Side-chain variants of a minibinder against a DUF2218 protein

The starting design is a 63-residue minibinder that lays two helices across a mostly helical face of a DUF2218 domain-containing protein from Cellvibrionaceae. All structures and binding outcomes here come from computational prediction, not from measurement.

Target: MQTWTSRAAVELPAPARTLRRLCKHFSHKVRAQWQETTGEVDFGIGVCEFHAEAGILHCLCRARSETDLQDIEETIERHLGPMSGLTGAPPTPRWQR

Starting design: MKLTREEKFKINLPKVEKSFEKWFKEQEKKGKSPFKYFRKYDGDIIKAAKYIADDELEEEAKQ

Computed backbone of the complex, before any changes:
Amino acid sequence: MQTWTSRAAVELPAPARTLRRLCKHFSHKVRAQWQETTGEVDFGIGVCEFHAEAGILHCLCRARSETDLQDIEETIERHLGPMSGLTGAPPTPRWQR
Amino acid sequence: MKLTREEKFKINLPKVEKSFEKWFKEQEKKGKSPFKYFRKYDGDIIKAAKYIADDELEEEAKQ
């Protein structure tokens, strides 16, 4: 079965906290699980896995179509600023496919 | 003096709203039309501010 994947490494001041906030926020609407430095959100149309290390949040997303993958990427992008406590320019992941 | 959950929510709500607005403006600069997101995110903004307030309380409890 073909899947569309993308990944990004985003520099953030507190990636583990951002990971937790993202997963907790999404768990209200969809299935999400997380631990101290890892997390997973199942959007239904696809899945994004998160891994936090010093200063970096890694995102690995997959979906069955490019359109669904883009929807997931955009959903993550619009939440990165708020969930990181940033009010300036939004962090901009460089998605690699 | 520690802030209550409601006080943290009220402080965080406008910050979350500004972050969403900046993201929308950035999409317009890229030639994308984010109009489909504009009005449906009022609920997401409120929920995000609530979860951030909860997380701040949890972090303070660790100190």
């Amino acid at each position: 079965m073909q899947t569309w994947t993308s990944r990004a490494a985003v520099e953030l001041p507190a990636p583990a906290r951002t990971l937790r906030r993202l997963c907790k926020h999404f768990s209200h609407k969809v299935r999400a699980q997380w631990q101290e430095t890892t997390g997973e959100v199942d959007f239904g149309i696809g899945v994004c896995e998160f891994h936090a290390e010093a200063g970096i949040l890694h995102c690995l997303c997959r979906a069955r179509s490019e359109t669904d993958l883009q929807d997931i990427e955009e959903t993550i992008e619009r939440h990165l600023g708020p969930m990181s406590g940033l009010t300036g320019a939004p962090p901009t992941p460089r998605w690699q496919r | 003096m520690k802030l209550t959950r409601e006080e943290k929510f009220k402080i965080n709500l406008p910050k979350v709203e500004k972050s969403f607005e900046k993201w929308f403006k950035e999409q317009e600069k890229k030639g994308k039309s984010p109009f489909k997101y504009f009005r449906k995110y009022d609920g997401d903004i409120i929920k995000a501010a609530k979860y951030i307030a909860d997380d701040e309380l949890e972090e303070e409890a660790k100190q």

On binder helix 1, V16, S19 and F20 gather around target P82. Binder F20 also reaches target R78 and H79, while binder W23 lies against target E74, E77 and R78. From the connecting loop, K32 pairs with target E74. Binder helix 2 sets Y51 against target K24, H25 and H28, sets I52 against target R21 and M83, and presents D55, E58 and E59 to the target's basic patch of R20, R21 and K24. This design is the first baseline, and any variant that beats the baseline replaces it.

1. Y41→Q scores below the baseline. The tyrosine rests against target R78 and hydrogen bonds to it, whereas the glutamine finds no lasting partner, and the salt bridge from binder K32 to target E74 also goes. A flat ring probably supports the arginine better than a flexible amide does. Y41 stays.

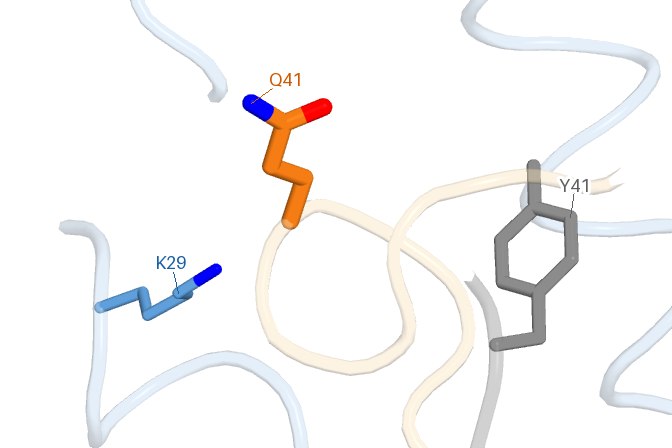
Y41→Q near target K29, with the old binder overlaid on the new pose; the old side chain is gray, the new one orange and the target's residues blue. Throughout, dashed lines are the polar contacts of just the one model drawn; the text counts only contacts that most of the models share.

2. E26→M together with D55→Q is strongly disfavored by the calculation. In the baseline, binder E26 only grazes target P90, while binder D55 forms salt bridges with target R20 and R21. The variant cannot be placed reliably on the target. Losing the charge is a plausible cause, but this round does not separate the mutations, and neither is kept.

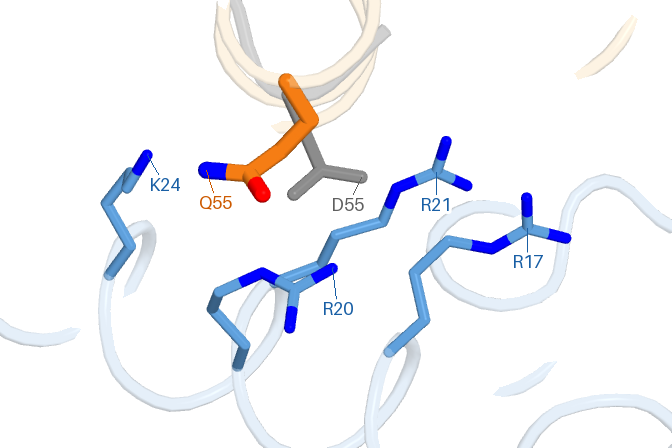
D55→Q overlaid on the baseline pose, with target R17, R20, R21 and K24.

3. K47→Y leaves predicted binding about where it was. The tyrosine still leans on target H28 but lacks the lysine's hydrogen bond to it, and the backbone of binder A48 picks up a hydrogen bond to target H25. That looks like an even trade, and the baseline is unchanged.

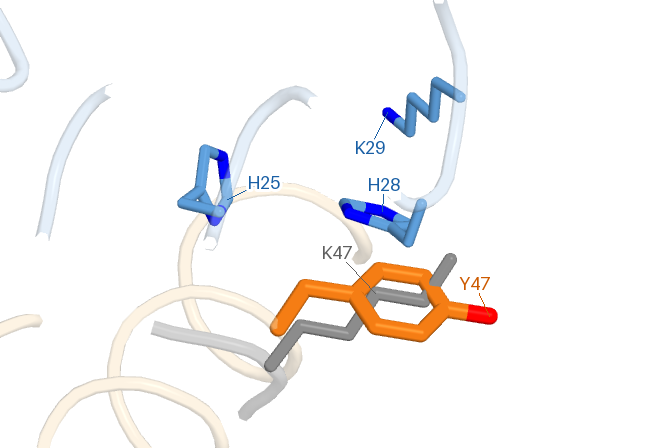
K47→Y beside target H25, H28 and K29.

4. With F20→P, the modelled interface deteriorates sharply. The phenylalanine fits against target R78, H79 and P82, and the proline variant has no dependable binding mode. Proline removes the ring and also lacks the backbone NH that a helix needs, so both packing and helix shape may suffer. F20 stays.

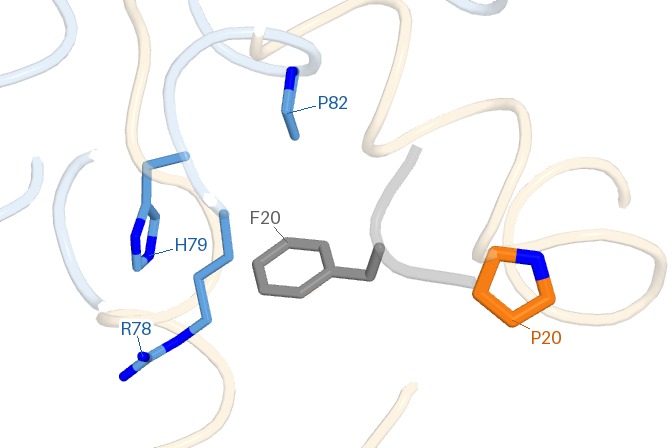
F20→P superposed on the baseline pose, with target R78, H79 and P82.

5. Y51→T is predicted to bind much worse and is set aside. The tyrosine spans target K24, H25 and H28 and hydrogen bonds to the last of these. With threonine, no convincing complex emerges. In this baseline, the binder apparently has too little support elsewhere to give up the long aromatic side chain.

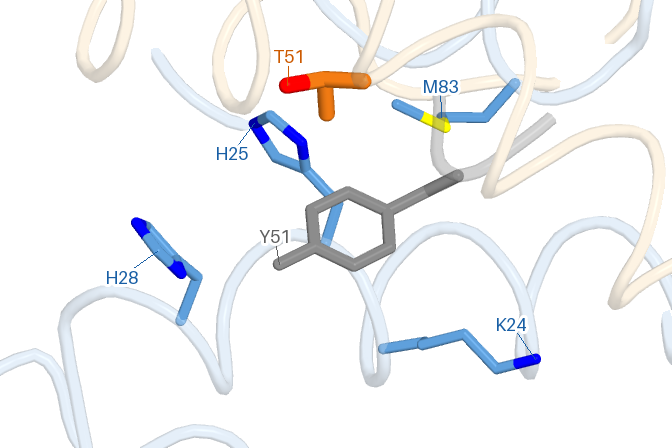
Y51→T placed on the baseline pose, with target K24, H25, H28 and M83.

6. W23→Q underperforms badly in silico. The indole covers target E74, E77 and R78, and without it the binder's placement becomes uncertain. Although those target residues have charged tips, their carbon stems offer a packing surface, which glutamine is probably too narrow and polar to cover. W23 is retained.

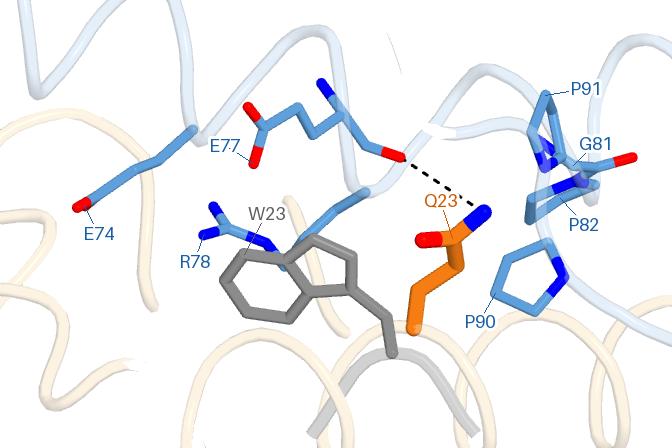
W23→Q with nearby target residues including E74, E77, R78 and P82.

7. F20→L plus D55→W scores far below the baseline, and both are dropped. The pair replaces the ring against target R78, H79 and P82 and removes the acid paired with target R20 and R21. There is no trustworthy pose to inspect, so the cause could be reduced packing, lost charge, the bulk of tryptophan or a combination.

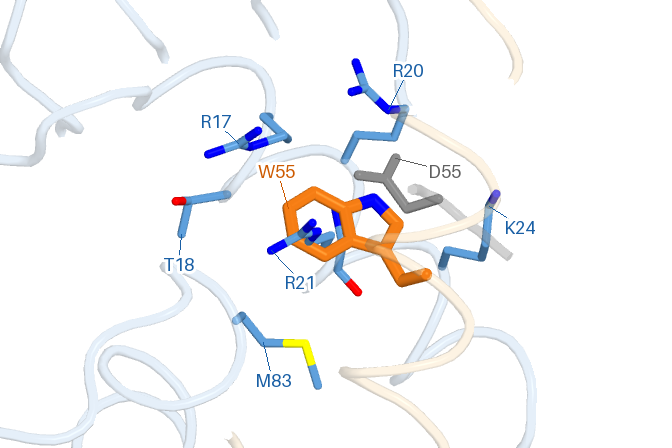
D55→W overlaid on the baseline pose, among target residues including R17, R20, R21 and K24.

8. K32→R is heavily disfavored by the calculation. The loop lysine forms a salt bridge with target E74, and arginine could in principle do the same, yet the variant has no well-defined position on the target. The contacts do not explain this result. K32 stays.

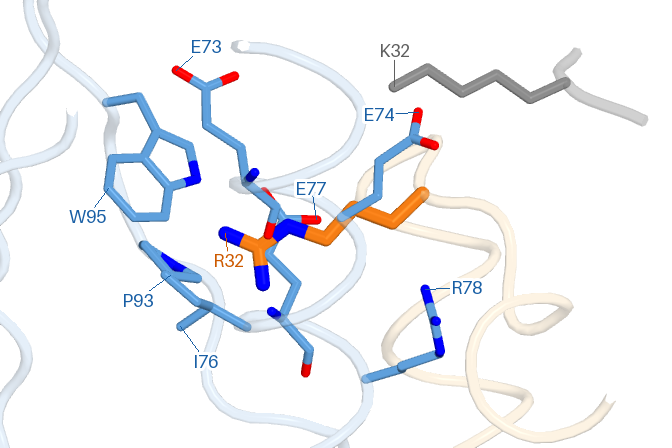
K32→R superposed on the baseline pose, near target E73, E74, E77 and R78.

9. K47→Q outperforms the baseline in silico. The lysine contacts target H28, whereas the glutamine settles against target H25. Elsewhere, binder K18 comes to touch target T87, and binder K22 loses its hydrogen bond to that residue's backbone. Removing a positive charge near a basic surface may help, but neutral tyrosine makes no difference in round 3, so glutamine's size or shape probably matters too. Q47 is carried forward.

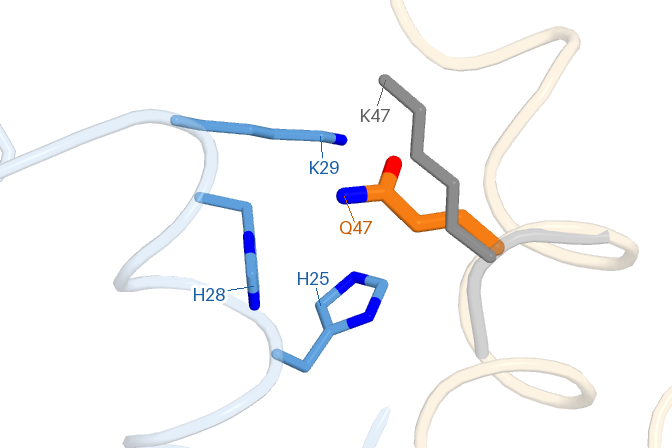
K47→Q beside target H25, H28 and K29.

10. I52→W makes the modelled interface deteriorate severely. Isoleucine sits against target R21 and M83, and the tryptophan variant yields no reliable arrangement of the two chains. The likely reading is that this space suits a compact hydrophobic side chain and cannot take an indole. I52 remains.

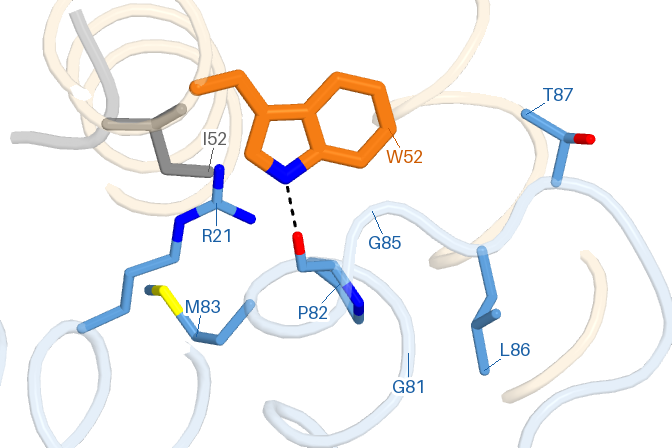
I52→W with surrounding target residues including R21, P82 and M83.

11. D44→E is predicted to bind much better. In the current baseline, the aspartate forms salt bridges with target K29 and R78, while the glutamate pairs with R78 alone. Binder W23 gains a hydrogen bond to target E77, and binder K22 regains its bond to the target T87 backbone, though other contacts go, including the bond from binder S19 to target L86. The charge is the same, so the extra reach may allow a better approach to the arginine and a better seat for helix 1. E44 joins the baseline.

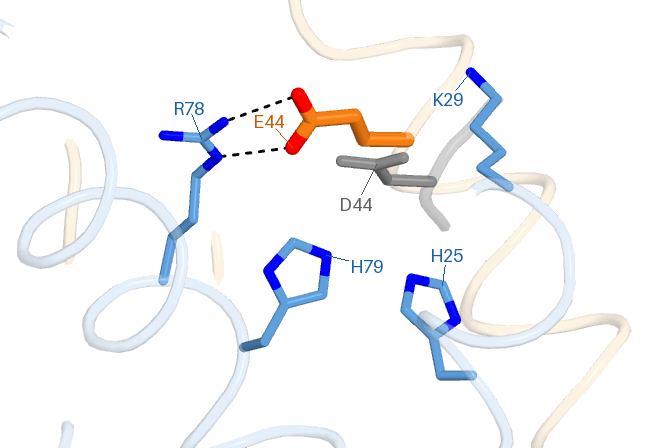
D44→E with target H25, K29, R78 and H79.

12. E26→S with D55→A scores level with the baseline. Neither residue at binder position 26 holds a contact with the target. The alanine still touches target R21 but gives up the aspartate's salt bridges to target R20, R21 and K24. The contacts do not show why this costs so little, though it suggests those bridges are dispensable in this combination. Neither mutation is adopted.

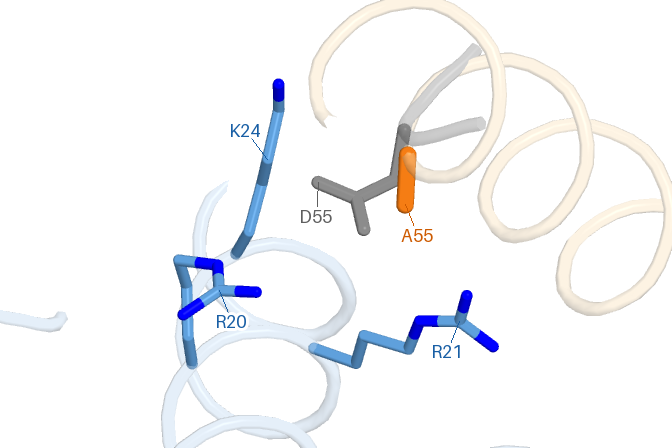
D55→A facing target R20, R21 and K24.

13. E56→M underperforms by a wide margin in silico. The glutamate only brushes target R21, yet the methionine variant cannot be positioned with any certainty. Such a faint contact does not account for the drop, although the acid might contribute through longer-range attraction to the basic patch. E56 stays.

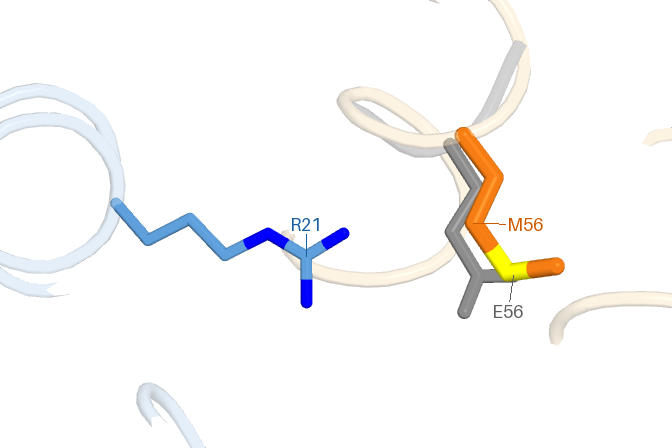
E56→M placed on the baseline pose, next to target R21.

14. S33→K combined with Y51→T is favored by the calculation. The serine has no stable target contact, while the new lysine forms a salt bridge with target E74. Threonine rests on target R21, K24 and H25, where tyrosine lay on H25 and H28, and binder Q47 now lies against both histidines and hydrogen bonds to H28. Glutamine taking over the tyrosine's role may explain the contrast with round 5, though E44 and K33 are also new since then. Neither mutation can be credited alone, and both are carried forward.

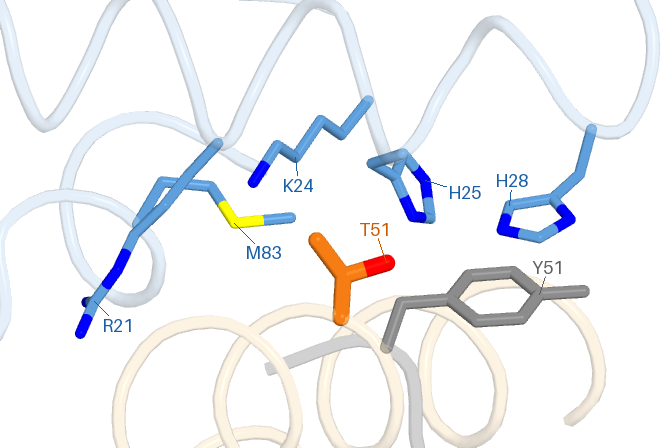
Y51→T with target R21, K24, H25, H28 and M83.

15. D55→Q, this time alone, is predicted to bind worse. The aspartate in this baseline pairs with target R17, R20 and R21, while glutamine merely lies against R21. Binder T51 and I52 also lose touch with that arginine. Since alanine is tolerated in round 12, albeit in a different background, disturbed packing may matter alongside the lost charge. D55 is kept.

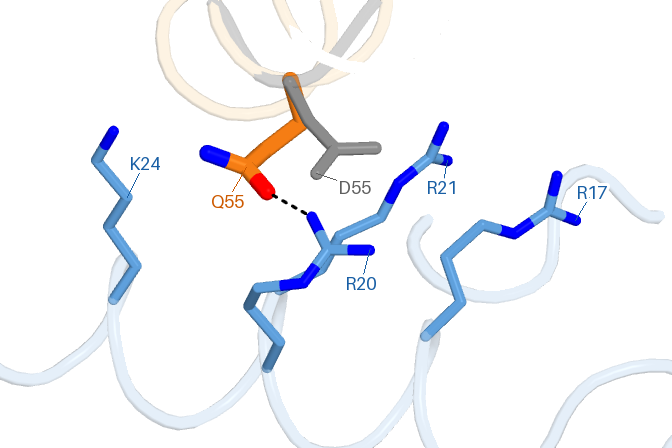
D55→Q facing target R17, R20, R21 and K24.

16. With F20→N and E44→N, the modelled interface deteriorates. Binder N20 hardly reaches target R78, where phenylalanine covered R78, H79 and P82. Binder N44 loses the salt bridge to target R78 and only skims target H25. The binder shifts, and its F24 meets target R78 in place of its Y41. Both mutations withdraw contacts from the same arginine, so either could be responsible, and neither is kept.

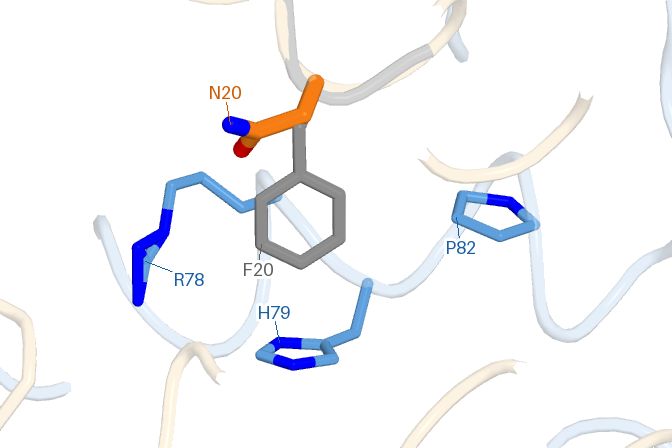
F20→N with target R78, H79 and P82.

17. W23→Y plus A48→I performs on a par with the baseline in silico. Tyrosine keeps the hydrogen bond to target E77 and the packing against E77 and R78, exchanging target E74 for P90. Isoleucine fits against target H25, H79 and M83, where alanine offered a backbone hydrogen bond to H25. Meanwhile, binder F20 loses target H79 and binder Q47 loses target H25. Gains and losses seem to cancel, and the baseline stands.

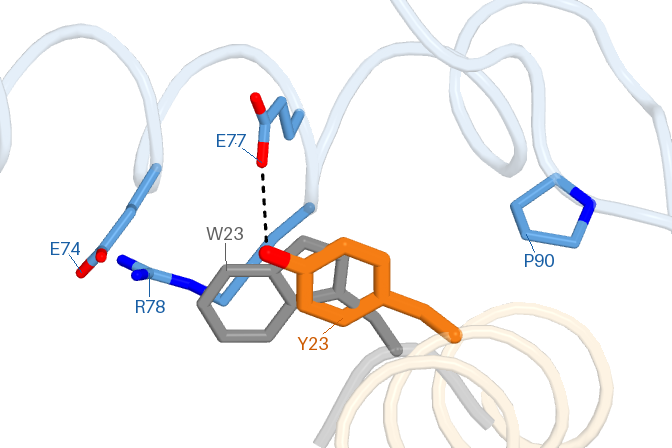
W23→Y with target E74, E77, R78 and P90.

The best design overall is the one from round 14, which carries S33→K, D44→E, K47→Q and Y51→T. It is predicted to bind far better than the start, and its interface is modelled with confidence.

Final design: MKLTREEKFKINLPKVEKSFEKWFKEQEKKGKKPFKYFRKYDGEIIQAAKTIADDELEEEAKQ

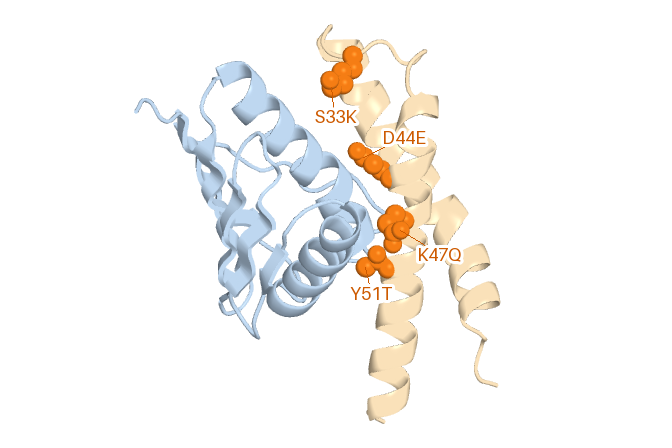
The whole final complex, with the target in pale blue, the binder in pale orange and side chains that differ from the start as orange spheres.

For this target, the predictions favor aromatic side chains on binder helix 1: phenylalanine at 20 against target R78, H79 and P82, and a ring that can hydrogen bond to target E77 at 23. Tryptophan fills that role, and tyrosine is tolerated alongside I48. Target R78 appears central, since it also takes the ring of binder Y41 and a salt bridge from position 44, where glutamate is strongly preferred to aspartate.

Along helix 2, the predictions favor glutamine at 47 by target H25 and H28, a compact hydrophobic residue at 52 by target R21 and M83, and acids facing the target's basic patch. Threonine at 51 is favored in the company of Q47, E44 and a loop lysine at 33 that reaches target E74, but not in the starting design. The calculations argue against proline at 20, glutamine at 23, 41 or 55, and tryptophan at 52. They also disfavor arginine at 32 and methionine at 56, so neither a conservative swap nor a position with little target contact should be assumed safe.